# Side-chain changes in a minibinder against an N-acetyltransferase domain-containing protein

The target was an N-acetyltransferase domain-containing protein.

Target sequence: MDIRLDDLRHPAVVALLQEHLDWMHRTSPPESVHALDVDALRRPDISFWTIWEDDVLAGCGALRQLDARHGEVKSMRTAQTCLRRGVAARMLDHVLAEARRRGYARLSLETGSMDYFAPARALYARAGFVACAPFGDYVEDPNSVFMTRAL

Starting binder sequence: GLSPEEVVARRMQGIQRLLDRIRRLDVAIEAASASPGSSPEEIAALRRERNAVQEELEAALFAQEAFLMANPGVSPDDPNVRMHRVIMRSQFPF

Computed backbone of the complex, before any changes:
């Protein structure tokens, strides 16, 4: 598997993001949906990676800088055809390594409390994340689990 | 009719049922993939069903998003709105 820094210009990545935005554009006024476009992921405080098996997109993940020494794991997704192949774990290891390279002291994330998210919580726990209070602009929410680890 | 909050709640119940179904399909695909007796056709059929449910889920999520945008009076602190946002982040990278 190959991990690539992505500036959101690869056709497969853009196509995946755009197909759902295109649906909303057809059913809503353009001014109502343009704020949901991929440009939100092109912010200078967000780094976005894709992971590939051969030439097939297997998943993605992102790292947002919260402050000089604290990052947030975001946008973790695995393609259906690559489920159960360790794609998410590989991407998470990459994000952890990048956070260490940047000199971050801590990495945090938000995930769901629903049973649907139990595999994600287990993945993060295996990677050394533990439950924590909300961070950044997050507030307590019974639908959320916040997790953190030192680097 | 239903209040905007009741519409959001009803839509979220549907979304949760789709998530539960995907979870069960993922378990079934894992079990079939680990079984020496399972055929490639059986696994492919489960993956097709999972794909169809995933498409339904994404459509339901965008319908809820459009509804929330059209109804700004629904509080962002509403438990169903908060749940919707957690799910949206899990399904879309933005």
């Amino acid at each position: 598997m190959d991990i690539r820094l992505d500036d959101l210009r690869h056709p497969a990545v853009v196509a995946l993001l755009q197909e759902h935005l295109d649906w909303m554009h057809r059913t809503s006024p353009p001014e109502s949906v343009h704020a949901l476009d991929v440009d939100a992921l092109r912010r200078p405080d967000i780094s976005f990676w894709t992971i590939w098996e051969d030439d097939v997109l297997a998943g993605c993940g992102a790292l947002r800088q919260l402050d000089a020494r604290h990052g947030e794991v975001k946008s973790m997704r695995t393609a259906q055809t690559c489920l159960r192949r360790g794609v998410a774990a590989r991407m998470l290891d990459h994000v952890l390594a990048e956070a260490r390279r940047r000199g971050y002291a801590r990495l945090s994330l938000e995930t769901g409390s629903m049973d649907y998210f139990a595999p994600a919580r287990a993945l993060y726990a295996r990677a050394g994340f533990v439950a924590c209070a909300p961070f950044g602009d997050y507030v307590e929410d019974p639908n959320s689990v916040f997790m953190t680890r030192a680097l | 009719g239903l209040s905007p909050e009741e519409v959001v709640a009803r839509r979220m119940q549907g979304i949760q049922r789709l998530l539960d179904r995907i979870r069960r399909l993922d378990v079934a695909i894992e079990a079939a993939s680990a079984s020496p007796g399972s055929s490639p056709e059986e696994i492919a059929a489960l993956r097709r069903e999972r794909n169809a449910v995933q498409e339904e889920l994404e459509a339901a999520l965008f319908a809820q998003e459009a509804f929330l945008m059209a109804n700004p009076g629904v509080s962002p602190d509403d438990p169903n709105v908060r749940m919707h946002r957690v799910i949206m982040r899990s399904q879309f990278p933005f």

Nothing here was measured: every structure and every outcome was computed.

## p.Arg23Ala

The first mutant, p.Arg23Ala in the binder's first helix, was strongly disfavored by the calculation. Arg23 had formed a salt bridge with target Asp115, hydrogen-bonded to its backbone, and lain against target Tyr116 and Pro119. A methyl group could replace little of that, which may have mattered in this background, although the mutant gave no reliable complex to inspect. The starting design remained the current lead.

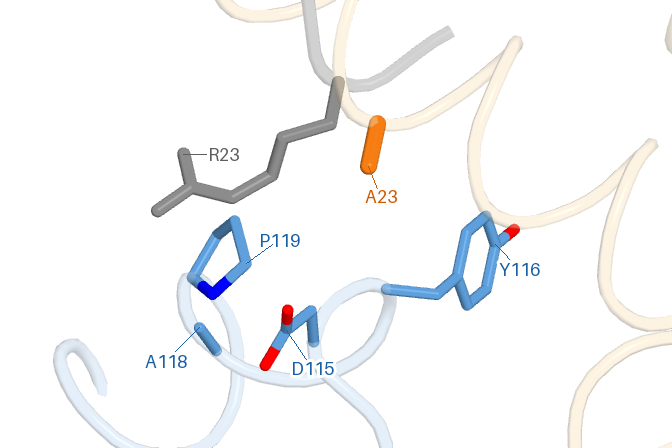
Binder p.Arg23Ala, with the old side chain gray, the new one orange, and target Asp115, Tyr116, Ala118 and Pro119 blue. Throughout, dashed lines are the polar contacts of just the one model drawn; a bond that most other predictions lack is treated as absent in the text.

## p.Glu30Asp, p.Asn51Trp and p.Phe62Trp

Together, p.Glu30Asp, p.Asn51Trp and p.Phe62Trp were predicted to bind far worse, and were dropped. Glu30 in helix 1 had paired with target Arg84. In helix 2, Asn51 had grazed target Gln80, and Phe62 had rested on target His20, Trp23 and Met24. A shorter acid or two bulky indoles might have spoiled the fit, but the mutant could not be placed with confidence, and no mutation could be singled out.

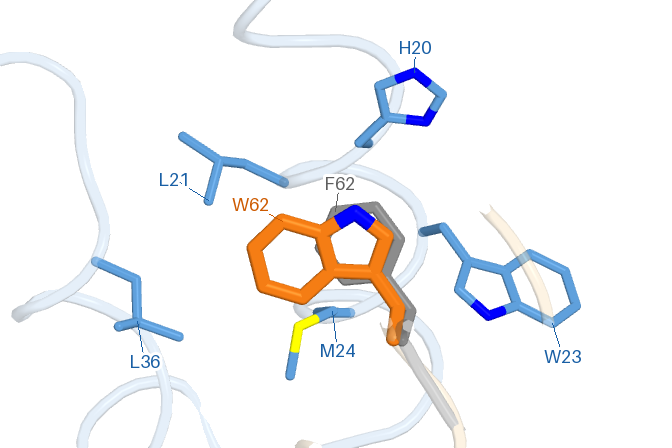
Binder p.Phe62Trp, overlaid on the earlier pose, near target His20, Trp23 and Met24.

## p.Met69Arg

The calculation favored p.Met69Arg, in helix 2, and this mutant became the current lead. Methionine had leaned on target Ser32, whereas arginine only brushed target Leu36. The binder shifted, bringing its Phe92 against target Arg77 and its Phe94 against target Ala120, while its Gln16, Pro79 and Val86 lost contacts with target Met114, Asn143 and Phe117, respectively. The benefit may have come from that repositioning, since the arginine's own contact explained little.

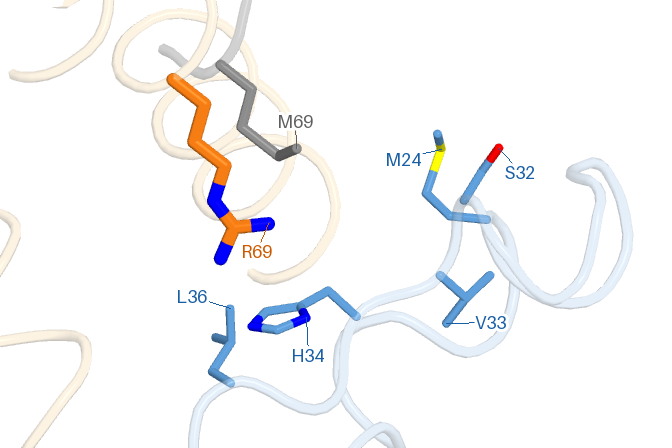
Binder p.Met69Arg near target Ser32, His34 and Leu36.

## p.Leu19Met

Adding p.Leu19Met in helix 1 gave a mutant predicted to bind better. Methionine kept leucine's contacts with target Met114 and Tyr116 and also reached target Phe117, while binder Leu57 settled against target Tyr116. A longer, flexible nonpolar chain plausibly followed this aromatic patch more closely. The mutation joined p.Met69Arg in the current lead.

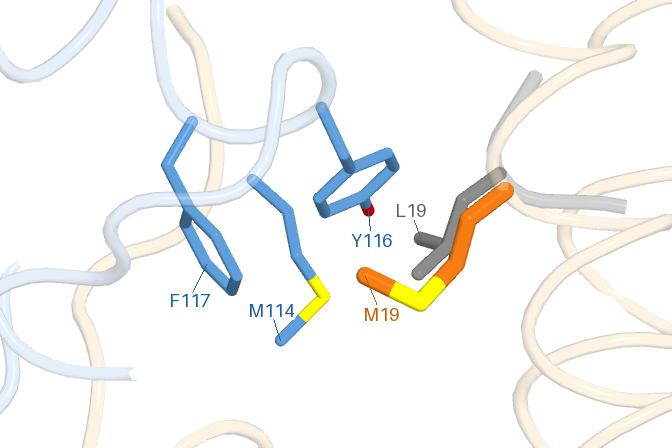
Binder p.Leu19Met beside target Met114, Tyr116 and Phe117.

## p.Arg23Ala, p.Arg47Glu and p.Asn51Ala

The combination of p.Arg23Ala, p.Arg47Glu and p.Asn51Ala was expected to help, and all three entered the current lead. Ala23 retained only a packing contact with target Asp115, and Ala51, like the asparagine, skimmed target Gln80. In helix 2, Arg47 had lacked a steady partner, but Glu47 formed a salt bridge with target Arg84. Binder Ile29 also met that arginine, and binder Arg50 reached target Leu83, though this put its positive charge near target Arg84.

The charge reversal offered a tempting explanation, but it was never tested alone. Notably, losing Arg23 had been very costly in the starting design, so its importance apparently depended on the rest of the binder.

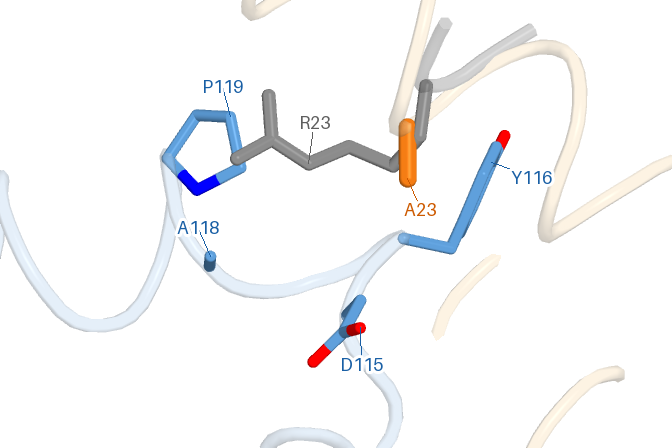
Binder p.Arg23Ala beside target Asp115, Tyr116 and Pro119.

## p.Pro93Phe

In the binder's tail, p.Pro93Phe left predicted binding about the same. Proline had made glancing contact with target Leu17 and Arg77, and phenylalanine did likewise with target Leu36 and Arg77. The larger ring seemed to find no pocket, and it was not kept.

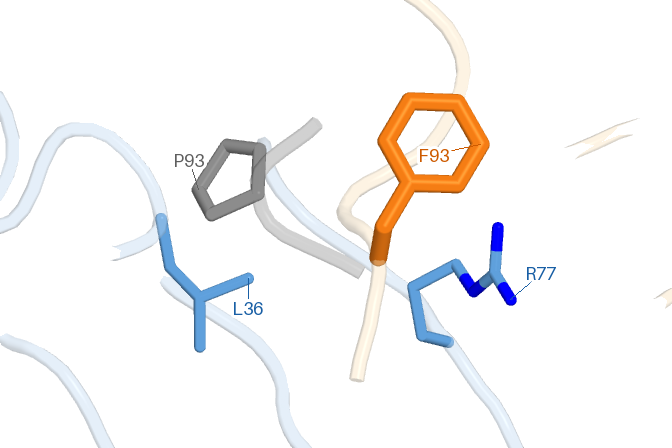
Binder p.Pro93Phe near target Leu36 and Arg77, with the old binder overlaid on the new pose.

## p.Gln54Glu

The calculation was indifferent to p.Gln54Glu in helix 2. Both side chains lay against target Gln80 and hydrogen-bonded to target Tyr116, suggesting that shape and an accepting oxygen mattered more than charge. The current lead kept glutamine.

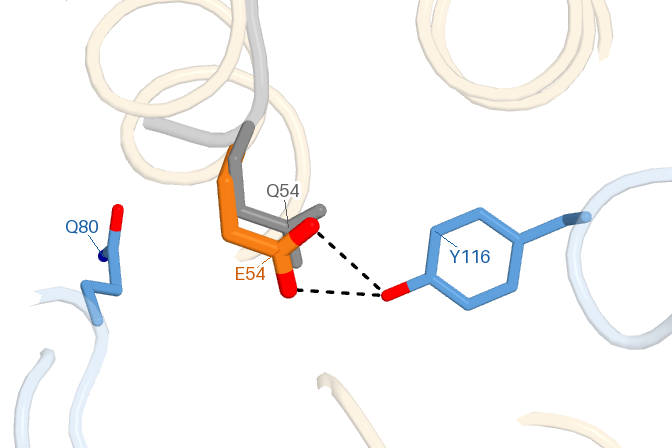
Binder p.Gln54Glu with target Gln80 and Tyr116.

## p.Phe94Arg

At the binder's last residue, p.Phe94Arg was expected to hurt badly, and it was set aside. Phe94 had shared a backbone hydrogen bond with target Leu17, while the mutant had no dependable placement. Arginine could in principle make the same bond, so that contact did not explain the loss.

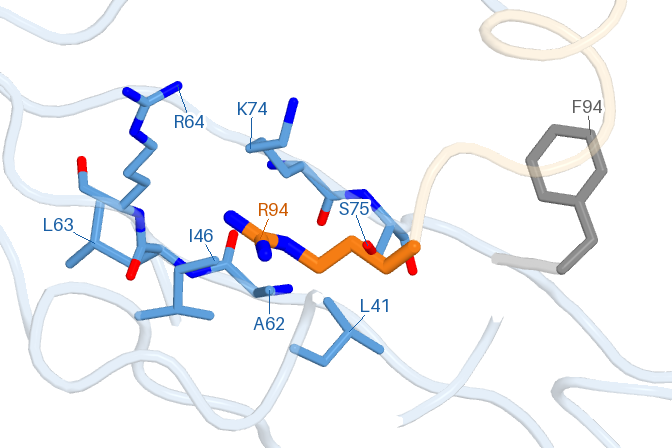
Binder p.Phe94Arg, overlaid on the earlier pose, near target Leu41, Ile46, Arg64 and Lys74.

## p.Phe94Leu

With p.Phe94Leu, the prediction hardly moved. The backbone bond to target Leu17 gave way to packing against target Leu83. Set beside the arginine result, this suggested that the tail could lie in different places but preferred a nonpolar end. Phe94 stayed.

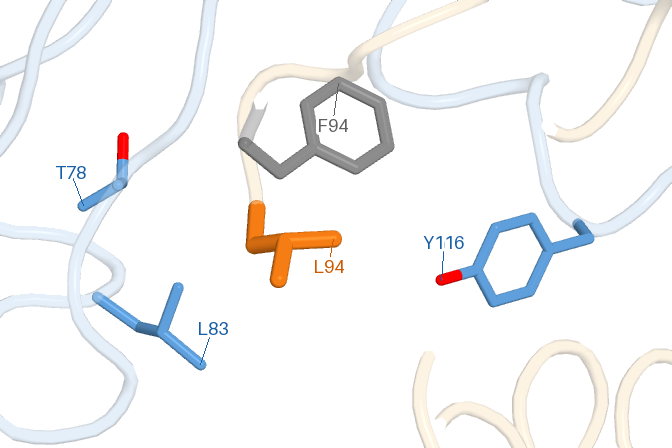
Binder p.Phe94Leu near target Thr78, Leu83 and Tyr116, with the old binder overlaid on the new pose.

## p.Arg69Pro

The p.Arg69Pro mutant was predicted to bind about as well as the current lead, which it did not replace. Arginine by then only brushed target Ser32, and proline had no consistent partner, although binder Phe94 gained contacts with target Ala88 and Leu123. The earlier gain at position 69 therefore probably required no specific arginine contact.

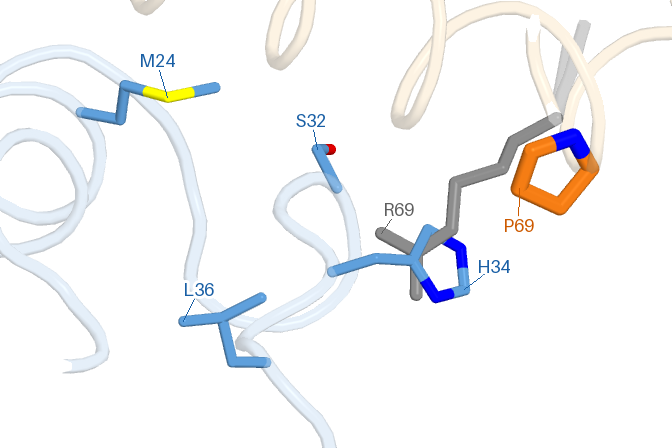
Binder p.Arg69Pro near target Met24, Ser32, His34 and Leu36.

## p.Glu58Phe

In helix 2, p.Glu58Phe was neither favored nor disfavored. Glutamate had touched target His20 and formed a salt bridge with target Arg77; phenylalanine lost the bridge and rested on target Glu19 and His20. Binder Arg89 gained packing with target Glu110, and binder Gln91 reached target Val73 and Lys74. These contacts may have offset the loss, but the mutation was not retained.

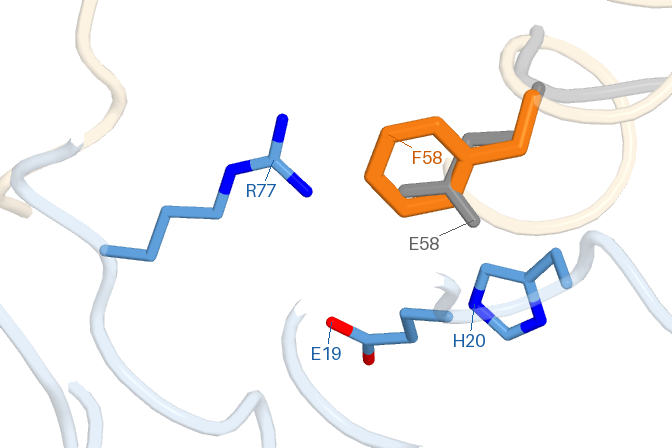
Binder p.Glu58Phe with target Glu19, His20 and Arg77.

## p.Gln54Trp, p.Leu57Asp and p.Phe94Asp

A mutant carrying p.Gln54Trp, p.Leu57Asp and p.Phe94Asp was predicted to bind worse and went no further. Trp54 still touched target Gln80 but lost the hydrogen bond to target Tyr116. Asp57 gave up leucine's packing on that tyrosine, and Asp94 lost the bond to target Leu17. New contacts from binder Gln16 to target Met114 and binder Arg50 to target Gln80 apparently fell short. Uncovering the tyrosine was one plausible cause, inseparable here from the charged tail.

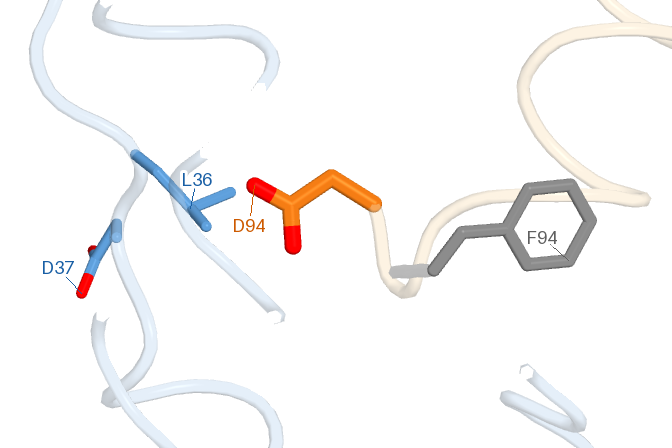
Binder p.Phe94Asp near target Leu36 and Asp37, with the old binder overlaid on the new pose.

## p.Leu57Tyr, p.Phe92Arg and p.Phe94Asp

The calculation heavily disfavored p.Leu57Tyr with p.Phe92Arg and p.Phe94Asp, so the current lead stood. Leu57 had covered target Tyr116, Phe94 had bonded to target Leu17, and Phe92 had held no steady contact. No trustworthy complex emerged for the mutant. Exchanging two tail aromatics for charges may have hurt, as may the bulkier residue at position 57.

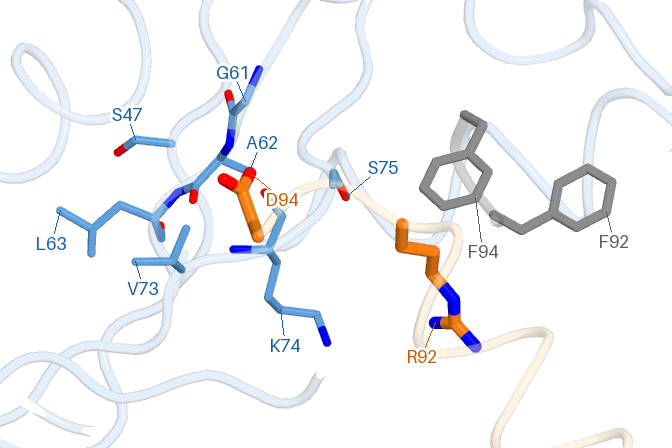
Binder p.Phe94Asp and p.Phe92Arg, overlaid on the earlier pose, near target Leu63, Val73, Lys74 and Ser75.

## p.Gln91Glu

At the end of helix 3, p.Gln91Glu was expected to make little difference. Glutamine's backbone had hydrogen-bonded to target Arg77, whereas glutamate lay against target Ser75 and Met76. It looked like an even trade and was not carried forward.

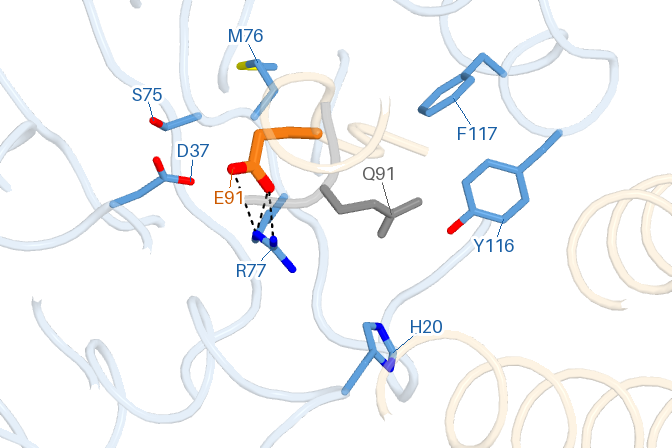
Binder p.Gln91Glu near target Ser75, Met76 and Arg77.

## p.Phe62Met

Predicted binding was essentially unchanged by p.Phe62Met. Methionine preserved the contacts with target His20 and Met24 and added target Trp23. The binder moved, and its Phe92 gained a backbone bond to target Met76 and packing against target Tyr116 and Phe117. An aromatic ring thus seemed optional at position 62, though the current lead kept it.

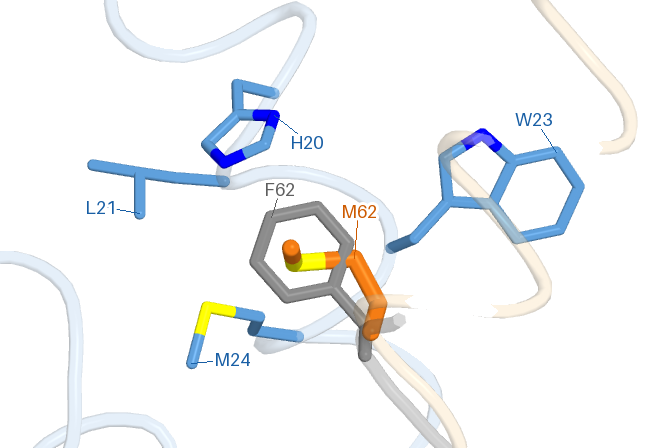
Binder p.Phe62Met beside target His20, Leu21, Trp23 and Met24.

## p.Ala51His, p.Phe62Tyr and p.Val86Met

Taken together, p.Ala51His, p.Phe62Tyr and p.Val86Met came out level in the calculation, and none was adopted. His51 met target Gln80 more fully than alanine had, and Tyr62 stayed on target His20 and Met24. In helix 3, Met86 added target Gly112 and Phe117 to valine's contact with target Asn143. As the binder shifted, its Gln16 gained contact with target Met114 and its Ile87 lost it. The larger side chains brought no evident net benefit.

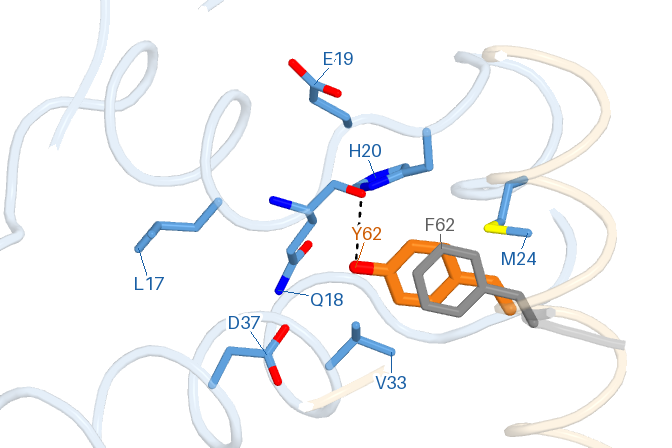
Binder p.Phe62Tyr near target Leu17, His20 and Met24.

## p.Glu58Gln

The mutation p.Glu58Gln was expected neither to help nor to hurt, and was left out. Glutamine lost the salt bridge to target Arg77, stayed against target His20, and hydrogen-bonded to target Glu19. As with phenylalanine, the bridge appeared replaceable.

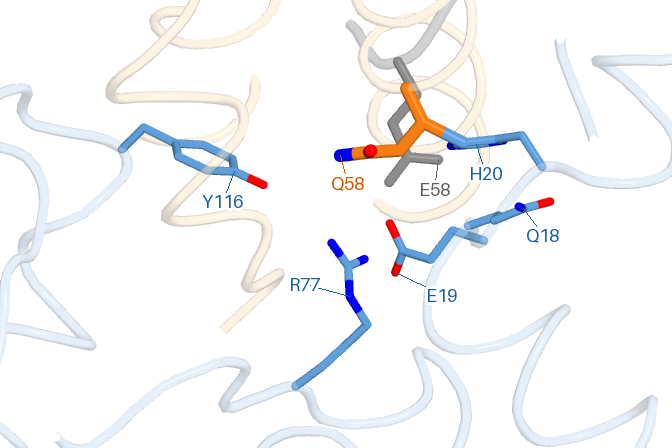
Binder p.Glu58Gln near target Glu19, His20 and Arg77.

## The final design: p.Leu19Met, p.Arg23Ala, p.Arg47Glu, p.Asn51Ala and p.Met69Arg

The best design overall carried these five mutations. It was predicted to bind far better than the start, with a confidently modelled interface.

Final binder sequence: GLSPEEVVARRMQGIQRLMDRIARLDVAIEAASASPGSSPEEIAALERERAAVQEELEAALFAQEAFLRANPGVSPDDPNVRMHRVIMRSQFPF

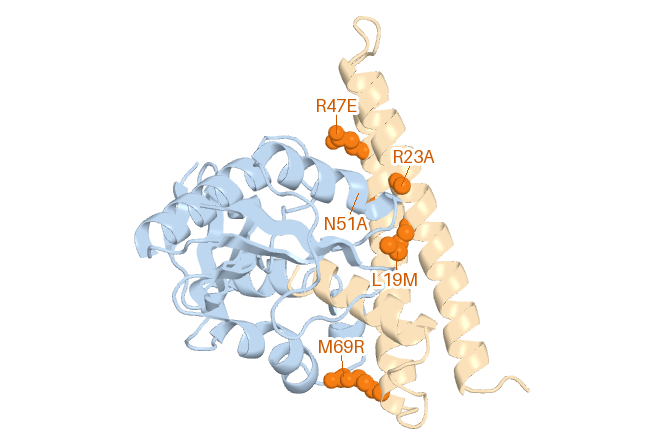
The whole final complex, with the target pale blue, the binder pale orange, and side chains that differ from the start as orange spheres.

## What the target wanted from a binder

The predictions favored nonpolar cover for target Met114, Tyr116 and Phe117, supplied by binder Met19, Ile22, Leu57, Met83 and Ile87, with methionine preferred to leucine at position 19. Either glutamine or glutamate at binder position 54 provided a hydrogen bond to target Tyr116. Acids at binder positions 26 and 47 faced target Arg84, while binder Arg82 and Arg89 paired with target Asp141 and Glu110, although none of these pairs was tested in isolation. Near target His20, binder position 62 accepted phenylalanine or methionine, and position 58 accepted acidic, amide or aromatic side chains.

The calculations argued against a charged residue at binder position 94, where phenylalanine or leucine served, and against removing Arg23 from the otherwise unchanged starting design. Replacing Leu57, shortening Glu30, putting arginine at position 92, or placing tryptophan at 51, 54 or 62 also warranted caution, though each was disfavored only alongside other mutations.